Student: How does a binder grip a surface that mixes acidic side chains and exposed backbone with aromatic and aliphatic patches?

Tutor: It has to cover the greasy parts while giving polar groups partners to replace the water they lose. That is the problem at this site on the replication initiation protein of Acinetobacter baumannii. The structures and binding changes we discuss are computed predictions, unconfirmed by measurement.

Student: The target sequence is: MINRLYENLPKKPYCTSDFFGLKIRDKKQAIRHSHIQINHPNFKRYIVIDADYPGAATAWRYDFDDNIPVPNLIVVNPENTHCHFYYELEAPVSFTESSSKRAQEFYNSVSKKLTEVLKGDSKYVGLIAKNPAHEKWIVEVPR

The starting design, a 93-residue minibinder, is: MSRYDFVNLTARELAAYLKSVQYAVEKVEKLSIRAIRRLLRVVENLIIQAEEAIKKAKSEEERRELEEIYRELEEYRSILEAWLELKEAAARQ

The predicted pose of the binder on its target:
Amino acid sequence: MINRLYENLPKKPYCTSDFFGLKIRDKKQAIRHSHIQINHPNFKRYIVIDADYPGAATAWRYDFDDNIPVPNLIVVNPENTHCHFYYELEAPVSFTESSSKRAQEFYNSVSKKLTEVLKGDSKYVGLIAKNPAHEKWIVEVPR
Amino acid sequence: MSRYDFVNLTARELAAYLKSVQYAVEKVEKLSIRAIRRLLRVVENLIIQAEEAIKKAKSEEERRELEEIYRELEEYRSILEAWLELKEAAARQ
């Protein structure tokens, strides 16, 4: 899972380890940052849900409906127990100008629905996410 | 396959999940009976992982840390069992 995620990164992802701005680096350098652009802007393979509340990493197991899809990856902040849930698509969704709007609308609809059921932050845009390769985080692969 | 299961948790991971359980127990009065039963399953599986991690401890310091986590998880299990009994009794009235 994590090796595939690294291979799928943009060649020069946005990244940051602080709140003062985004950097652009090649992916070998970008992977050293706590937050990184996960999706290529034109070919999105991942849906990331920002669960910005205490106990989020446990809450999906006991506090929600049984029908919640199991995340492919959970990236946990051990200091506050907030997390990002990652869902990996079988094939990327193209967001180029010539691409099908139906596929794009489906991607956005699934992302919105997962945000709702996981009580995620509806304002989260998803440009950058907690980097699963960064030592700051606890990473779980459920399955 | 259960979403309550954990695999090969380290001391650092167990500490993070212990903190996450603490948040859940702090709101236990607001949890439904179903949520408490599910949380008990999560805690029980974390206890199993703590026991496994204690067996694999690389140092006495790590062992002591893991044993403290184990004791805290057992305390949370007891608290959840007491709340479950109380809520089940209240629901029968």

How do they meet?

Tutor: The binder's opening loop lies against target Trp60 and Arg61. Its first helix runs past target Ile138, Pro78 and Thr58, and its second faces Tyr62 and Asp66. Each mutant is compared with the reference, the best design so far.

Student: What happens with binder Arg38 to Val and Leu39 to Tyr?

Tutor: The mutant is predicted to bind far more weakly, with no reliable pose. In the reference, both second-helix residues rest on target Tyr62, and Arg38 also pairs with Asp66 and hydrogen-bonds to the Phe64 backbone. Valine cannot make those polar links, and tyrosine may crowd the ring, but the effects cannot be separated.

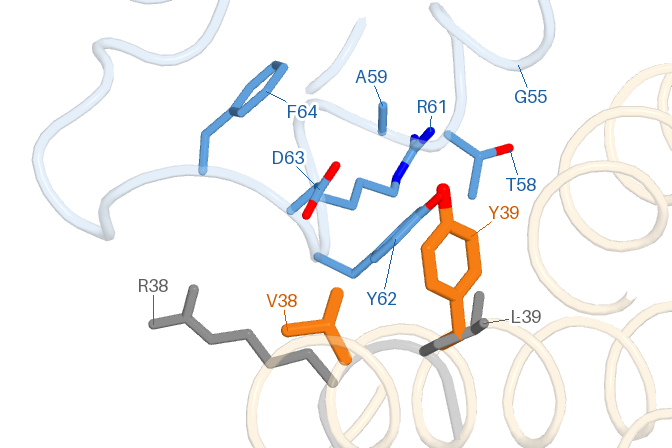
Arg38 to Val and Leu39 to Tyr overlaid on the reference pose near target Tyr62 and Phe64, with old side chains gray, new ones orange and target residues blue. Each close-up shows one of several predicted models, with close polar atoms joined by dashes; the text goes by what most predictions agree on, which may be fewer bonds.

Student: And Ser20 to Asn with Ala24 to Tyr?

Tutor: The predicted effect is strongly negative, and the binder's placement becomes uncertain. In the first helix, Ser20 hydrogen-bonds to target Thr58 and the Gly55 backbone and touches Thr81, while Ala24 sits against Tyr62. Larger side chains may not fit at one or both positions.

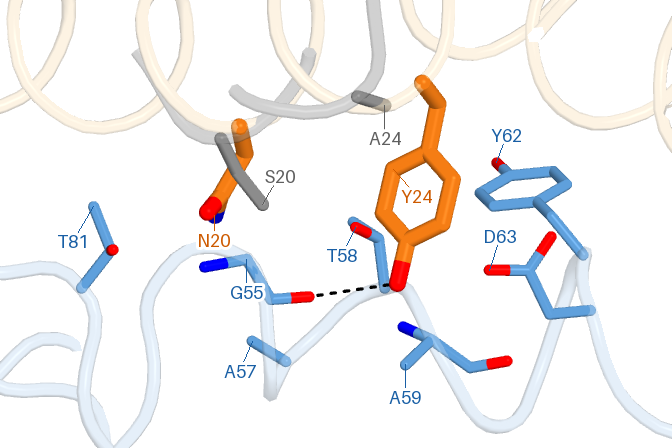
Ser20 to Asn and Ala24 to Tyr, with target Gly55, Thr58, Tyr62 and Thr81.

Student: What about Val28 to Ala with Glu75 to Arg?

Tutor: This pair is predicted to improve binding, and it becomes the reference. Neither position, in the first and third helices respectively, touches the target steadily before or after, so contacts do not explain the gain or say which swap matters.

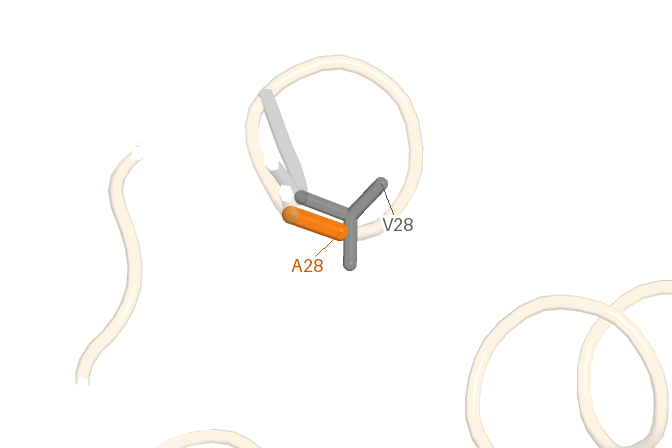
Val28 to Ala, with no target residue near enough to draw.

Student: How does Asn8 to Gly with Ala16 to Val compare?

Tutor: Predicted binding is about the same, so the reference stays. Loop position 8 has no steady contact either way. In the first helix, Val16 keeps alanine's contact with target Pro78 and adds Ile138, but binder Ser20 loses its hydrogen bonds and packing. The changes may offset each other.

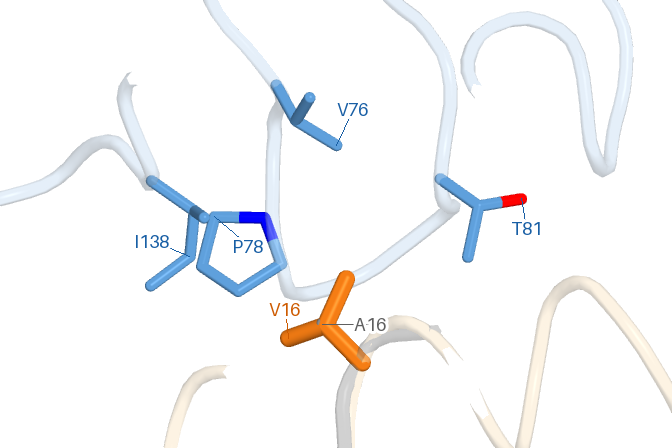
Ala16 to Val beside target Pro78 and Ile138.

Student: And Ala16 to Val alone?

Tutor: The predicted effect is neutral, and the swap is not kept. Val16 covers target Pro78, and binder Arg3 gains a hydrogen bond to the Ile68 backbone. Ser20 again loses its contacts, suggesting that the branched side chain nudges the helix.

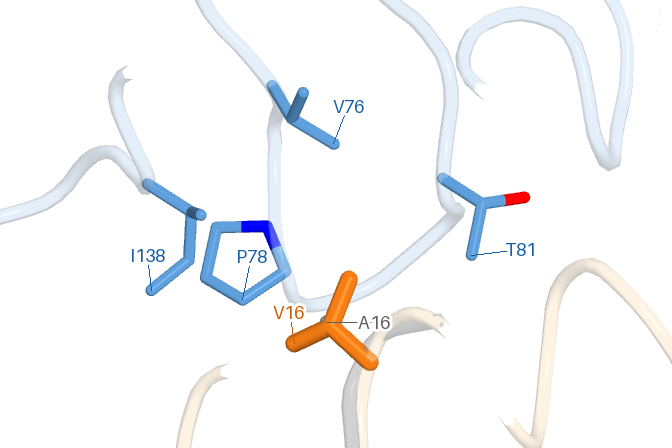
Ala16 to Val near target Val76, Pro78 and Thr81.

Student: What does Ala16 to Trp do?

Tutor: It is predicted to impair binding severely, leaving no dependable pose. The space beside target Pro78 apparently accommodates a methyl group or valine's short branch, but not an indole ring.

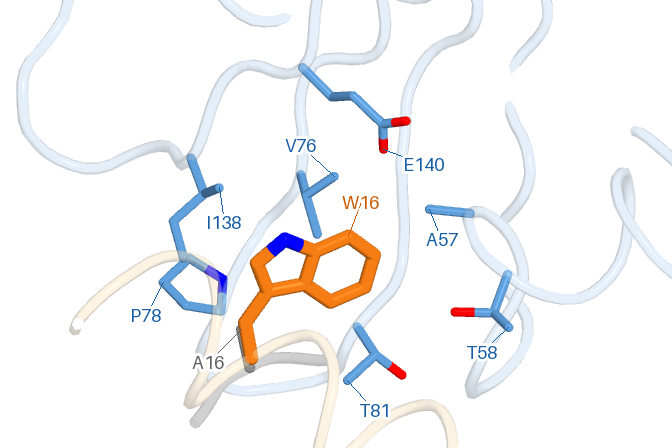
Ala16 to Trp among target Thr58, Pro78, Thr81 and Ile138.

Student: How about Ala16 to Val with Glu72 to Lys?

Tutor: Predicted binding is essentially unchanged, and neither swap is retained. Val16 still meets target Pro78, while binder Ser20 loses only its contact with Thr81. Position 72, in the third helix, stays off the interface with either charge.

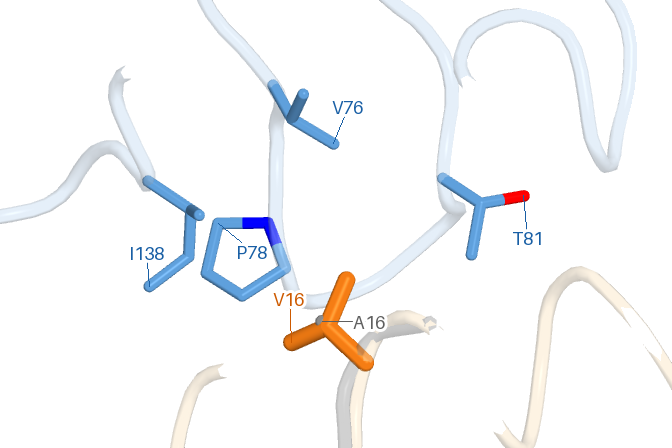
Ala16 to Val, with target Pro78, Thr81 and Ile138.

Student: What about Glu13 to Asp?

Tutor: That mutant is predicted to bind more weakly. Both side chains lie against target Ile138 from the first helix, but binder Ser20 loses touch with Thr81. With the charge unchanged, aspartate's shorter reach or poorer fit to a helix may be responsible.

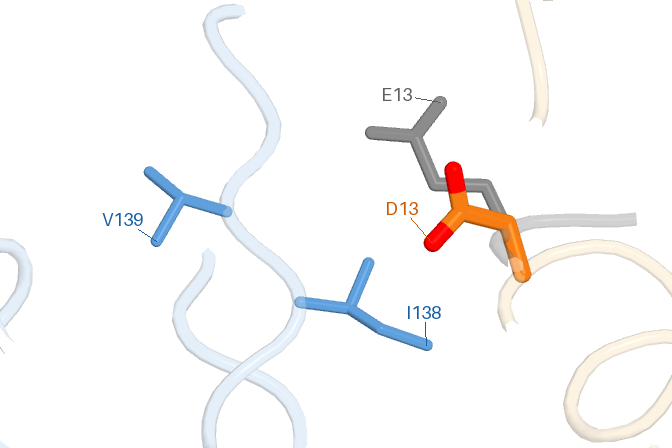
Glu13 to Asp beside target Ile138 and Val139.

Student: And Arg38 to Gln?

Tutor: The predicted effect is large and negative, and no trustworthy pose emerges. Arginine lies along target Tyr62 while reaching Asp66 and the Phe64 backbone. Glutamine can hydrogen-bond but is shorter and neutral, so length and positive charge probably matter here.

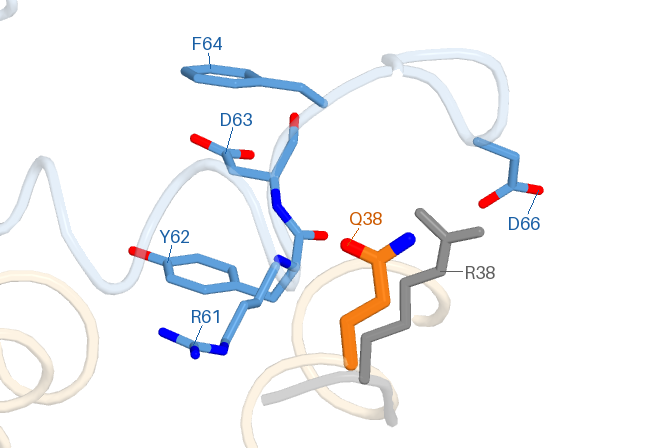
Arg38 to Gln overlaid on the reference pose near target Tyr62, Phe64 and Asp66.

Student: What comes of Arg3 to Met with Ser20 to Leu?

Tutor: Together they are predicted to impair binding greatly, leaving the docking unresolved. In the opening loop, Arg3 lies against target Trp60 and Arg61, bonds to Arg61 through its own backbone, and hydrogen-bonds to the backbone of Asp65 and Asp66. Methionine lacks its polar tip, and leucine replaces the Ser20 hydroxyl with greasy bulk. Either could be costly.

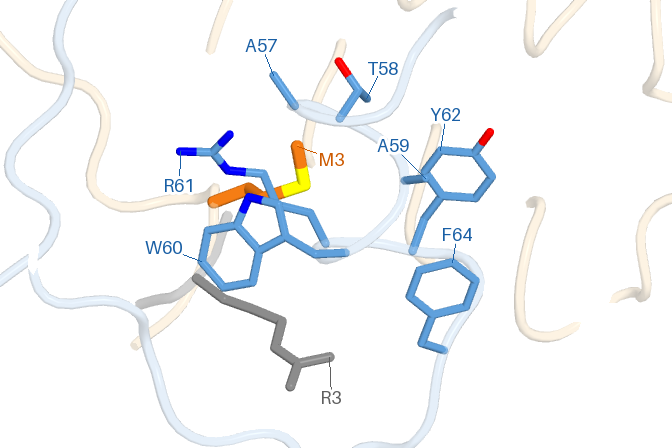
Arg3 to Met overlaid on the reference pose near target Trp60, Arg61 and Phe64.

Student: How does Leu39 to Phe fare?

Tutor: It is predicted to bind much more weakly, without a convincing pose. Leucine nestles against target Tyr62. Phenylalanine is also hydrophobic, so shape is the likely problem: a rigid ring may not fit there, which could apply to the earlier tyrosine too.

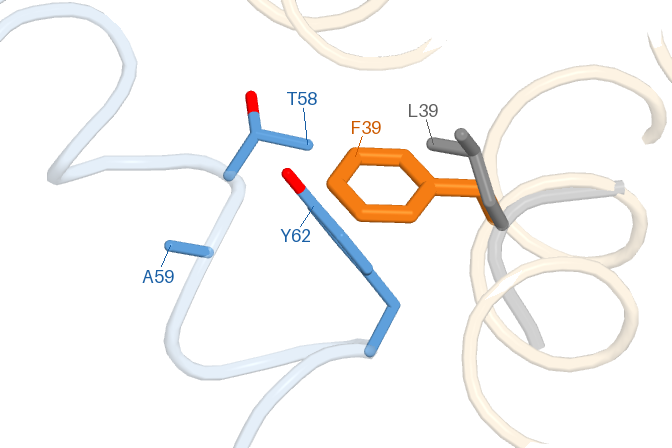
Leu39 to Phe overlaid on the reference pose beside target Thr58, Ala59 and Tyr62.

Student: And Tyr17 to His with Ala24 to Tyr?

Tutor: The predicted effect is sharply negative, with the complex poorly defined. In the first helix, Tyr17 hydrogen-bonds to target Glu140, which the shorter histidine may not reach. Tyr24 puts a ring where alanine meets Tyr62. Both mutants carrying it fare badly, which suggests crowding, though neither isolates it.

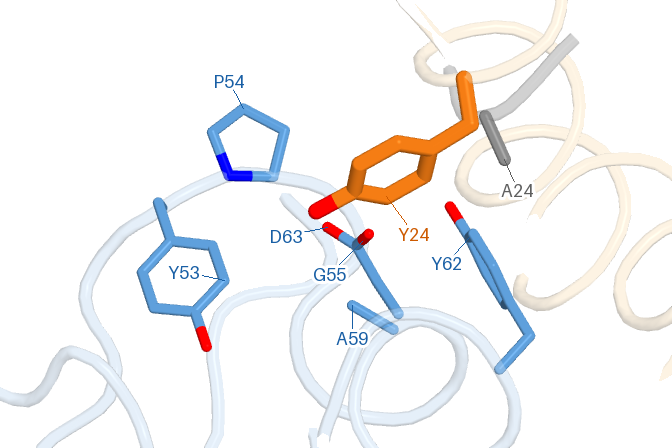
Ala24 to Tyr near target Pro54, Gly55, Tyr62 and Asp63.

Student: What about Ser20 to Asn with Leu31 to Arg?

Tutor: This mutant is predicted to bind more weakly. Asn20 touches target Gly55, Thr58 and Thr81, but trades serine's hydrogen bonds for bonding to the Ala57 backbone. In the loop after the first helix, Arg31 exchanges leucine's contact with Tyr62 for a salt bridge to Asp63. Binder Tyr17 and Tyr23 also gain packing, on Thr58 and Thr81 respectively. Added contacts evidently need not help, and neither swap can be singled out.

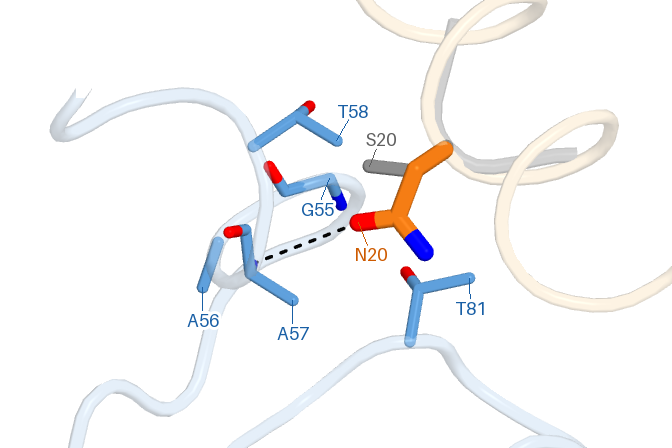
Ser20 to Asn among target Gly55, Ala57, Thr58 and Thr81.

Student: What does Glu13 to Phe give?

Tutor: It is predicted to impair binding. The ring spreads beyond target Ile138 to Val139 and Glu140, and binder Arg12 gains a hydrogen bond to the Trp137 backbone, but Ser20 loses its bond to Gly55. The wider coverage may disturb how the helix sits.

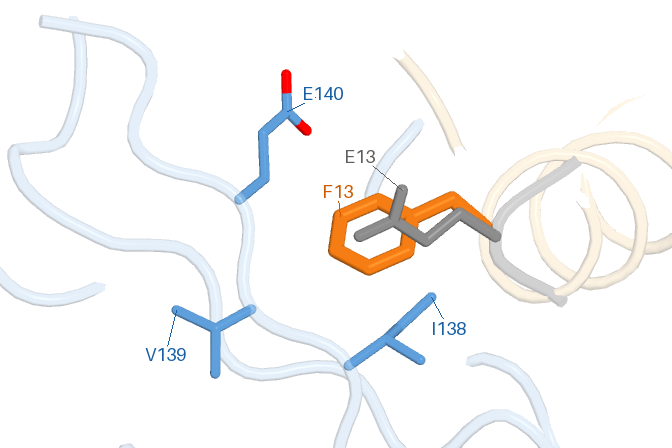
Glu13 to Phe alongside target Ile138, Val139 and Glu140.

Student: And Glu13 to Val?

Tutor: The predicted effect is negative. Valine still touches target Ile138, while binder Ser20 loses its links to Gly55, Thr58 and Thr81. Every replacement at position 13 disturbs Ser20, so glutamate's long, flexible chain may seat the helix best. That is only part of the story, since Val16 causes similar losses without a predicted penalty.

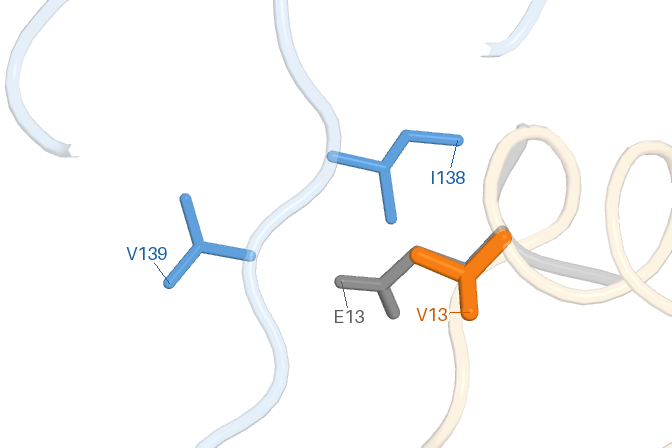
Glu13 to Val next to target Ile138 and Val139.

Student: How about Arg12 to Gln with Ser20 to Gly?

Tutor: The pair is predicted to bind more weakly. In the first helix, Arg12 hydrogen-bonds to the backbone of target Glu135 and Lys136 and leans on Ile138, whereas glutamine only grazes Pro78 and Ile138. Gly20, lacking a hydroxyl, merely brushes Gly55 and Thr58. Binder Lys19 also shifts its backbone partner from Glu79 to Pro78. Both swaps remove polar anchors, so either may contribute.

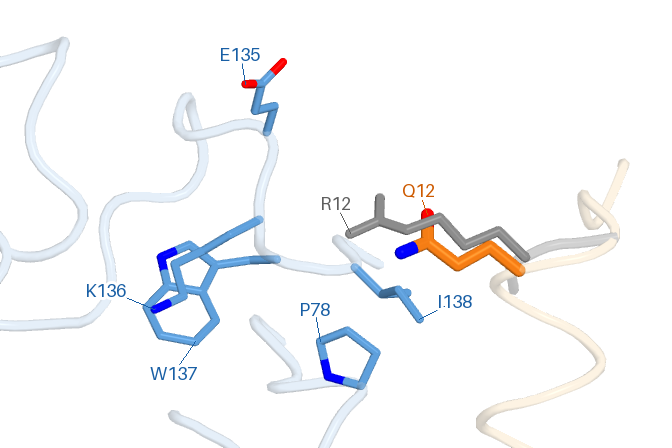
Arg12 to Gln near target Glu135, Lys136 and Ile138.

Student: What happens with Arg38 to Tyr?

Tutor: It is predicted to impair binding heavily, and the pose is again unreliable. A ring could in principle pack against target Tyr62, but it cannot form a salt bridge with Asp66. Like valine and glutamine, it lacks the flexible, cationic reach this position seems to need.

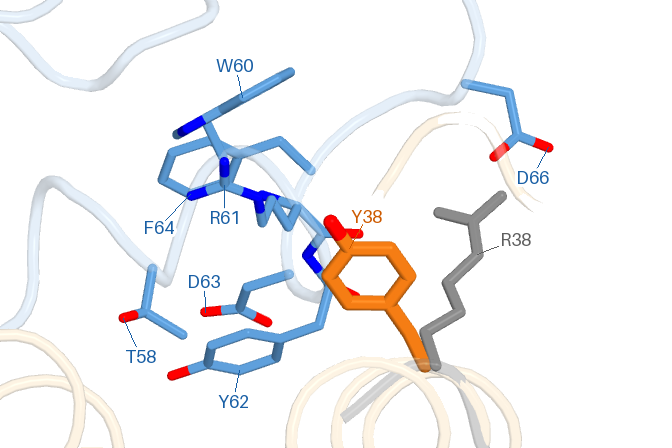
Arg38 to Tyr overlaid on the reference pose near target Tyr62, Phe64 and Asp66.

Student: And Met1 to Leu with Ser20 to Asn?

Tutor: The predicted effect is negative. The binder's terminal residue goes from no steady contact to skimming target Pro142. Asn20 touches Gly55, Thr58 and Thr81, and bonds to the backbone of Ala57 and Thr58 in place of serine's bonds. Binder Arg3 gains a bond to the Arg61 backbone, and Tyr23 meets Thr81. Asn20 recurs in mutants with weaker predicted binding, making it the likelier cause, although it never appears alone.

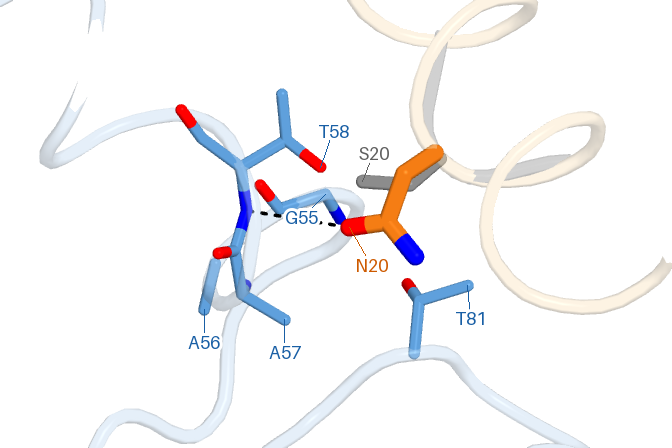
Ser20 to Asn, with target Gly55, Ala57, Thr58 and Thr81.

Student: What about Leu31 to Lys?

Tutor: It is predicted to bind far more tightly and becomes the reference. The loop residue gives up contact with target Tyr62 for a salt bridge to Asp63. Binder Val42 now reaches Tyr62, and Tyr17 and Val21 settle onto Thr58, while Arg3 loses its packing on Arg61 and Arg38 its bond to Phe64. A flexible cation seems to suit this acidic spot while other residues cover the ring. Arg31 makes the same bridge, so its accompanying Asn20 may mask a benefit, or lysine may simply fit better.

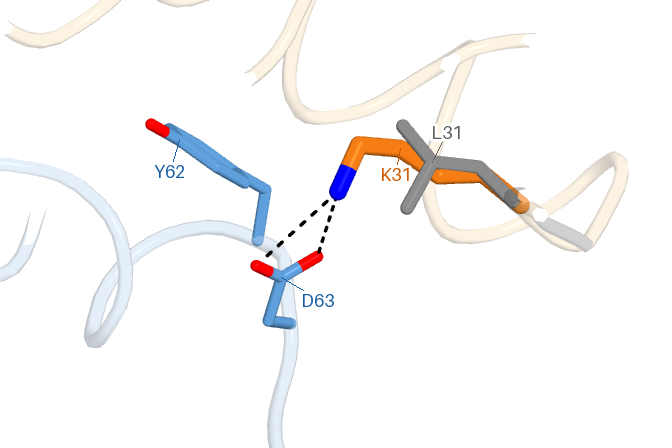
Leu31 to Lys beside target Tyr62 and Asp63.

Student: Which design is best overall?

Tutor: The one carrying Val28 to Ala, Glu75 to Arg and Leu31 to Lys. It has a confidently modelled interface and is predicted to bind far more tightly than the start.

Its sequence is: MSRYDFVNLTARELAAYLKSVQYAVEKAEKKSIRAIRRLLRVVENLIIQAEEAIKKAKSEEERRELEEIYRELERYRSILEAWLELKEAAARQ

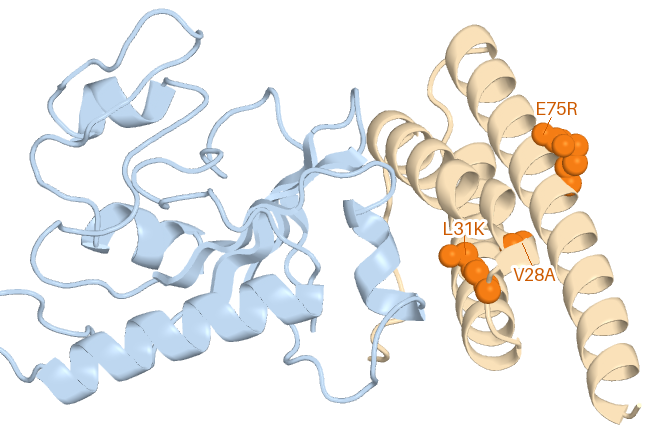
The whole final complex, with the target pale blue, the binder pale orange and side chains that differ from the start as orange spheres.

Student: So what does this target want from a binder?

Tutor: The predictions favor long, positive side chains facing its acidic stretch: binder Lys31 at target Asp63, and Arg38 at Asp66, alongside Arg3 and Arg34. Around target Tyr62 they favor compact aliphatic packing from Ala24, Leu39 and Val42.

Along the first helix, they favor Glu13 against target Ile138 and alanine or valine at position 16 against Pro78. The small hydroxyl of Ser20 at Gly55 and Thr58, Arg12 at the Glu135 and Lys136 backbone, and Tyr17 at Glu140 also look worth keeping, though those are only changed in pairs.

The predictions argue against a neutral residue at binder position 38, bulky rings at 16, 39 and probably 24, and adding contacts at the expense of a close fit.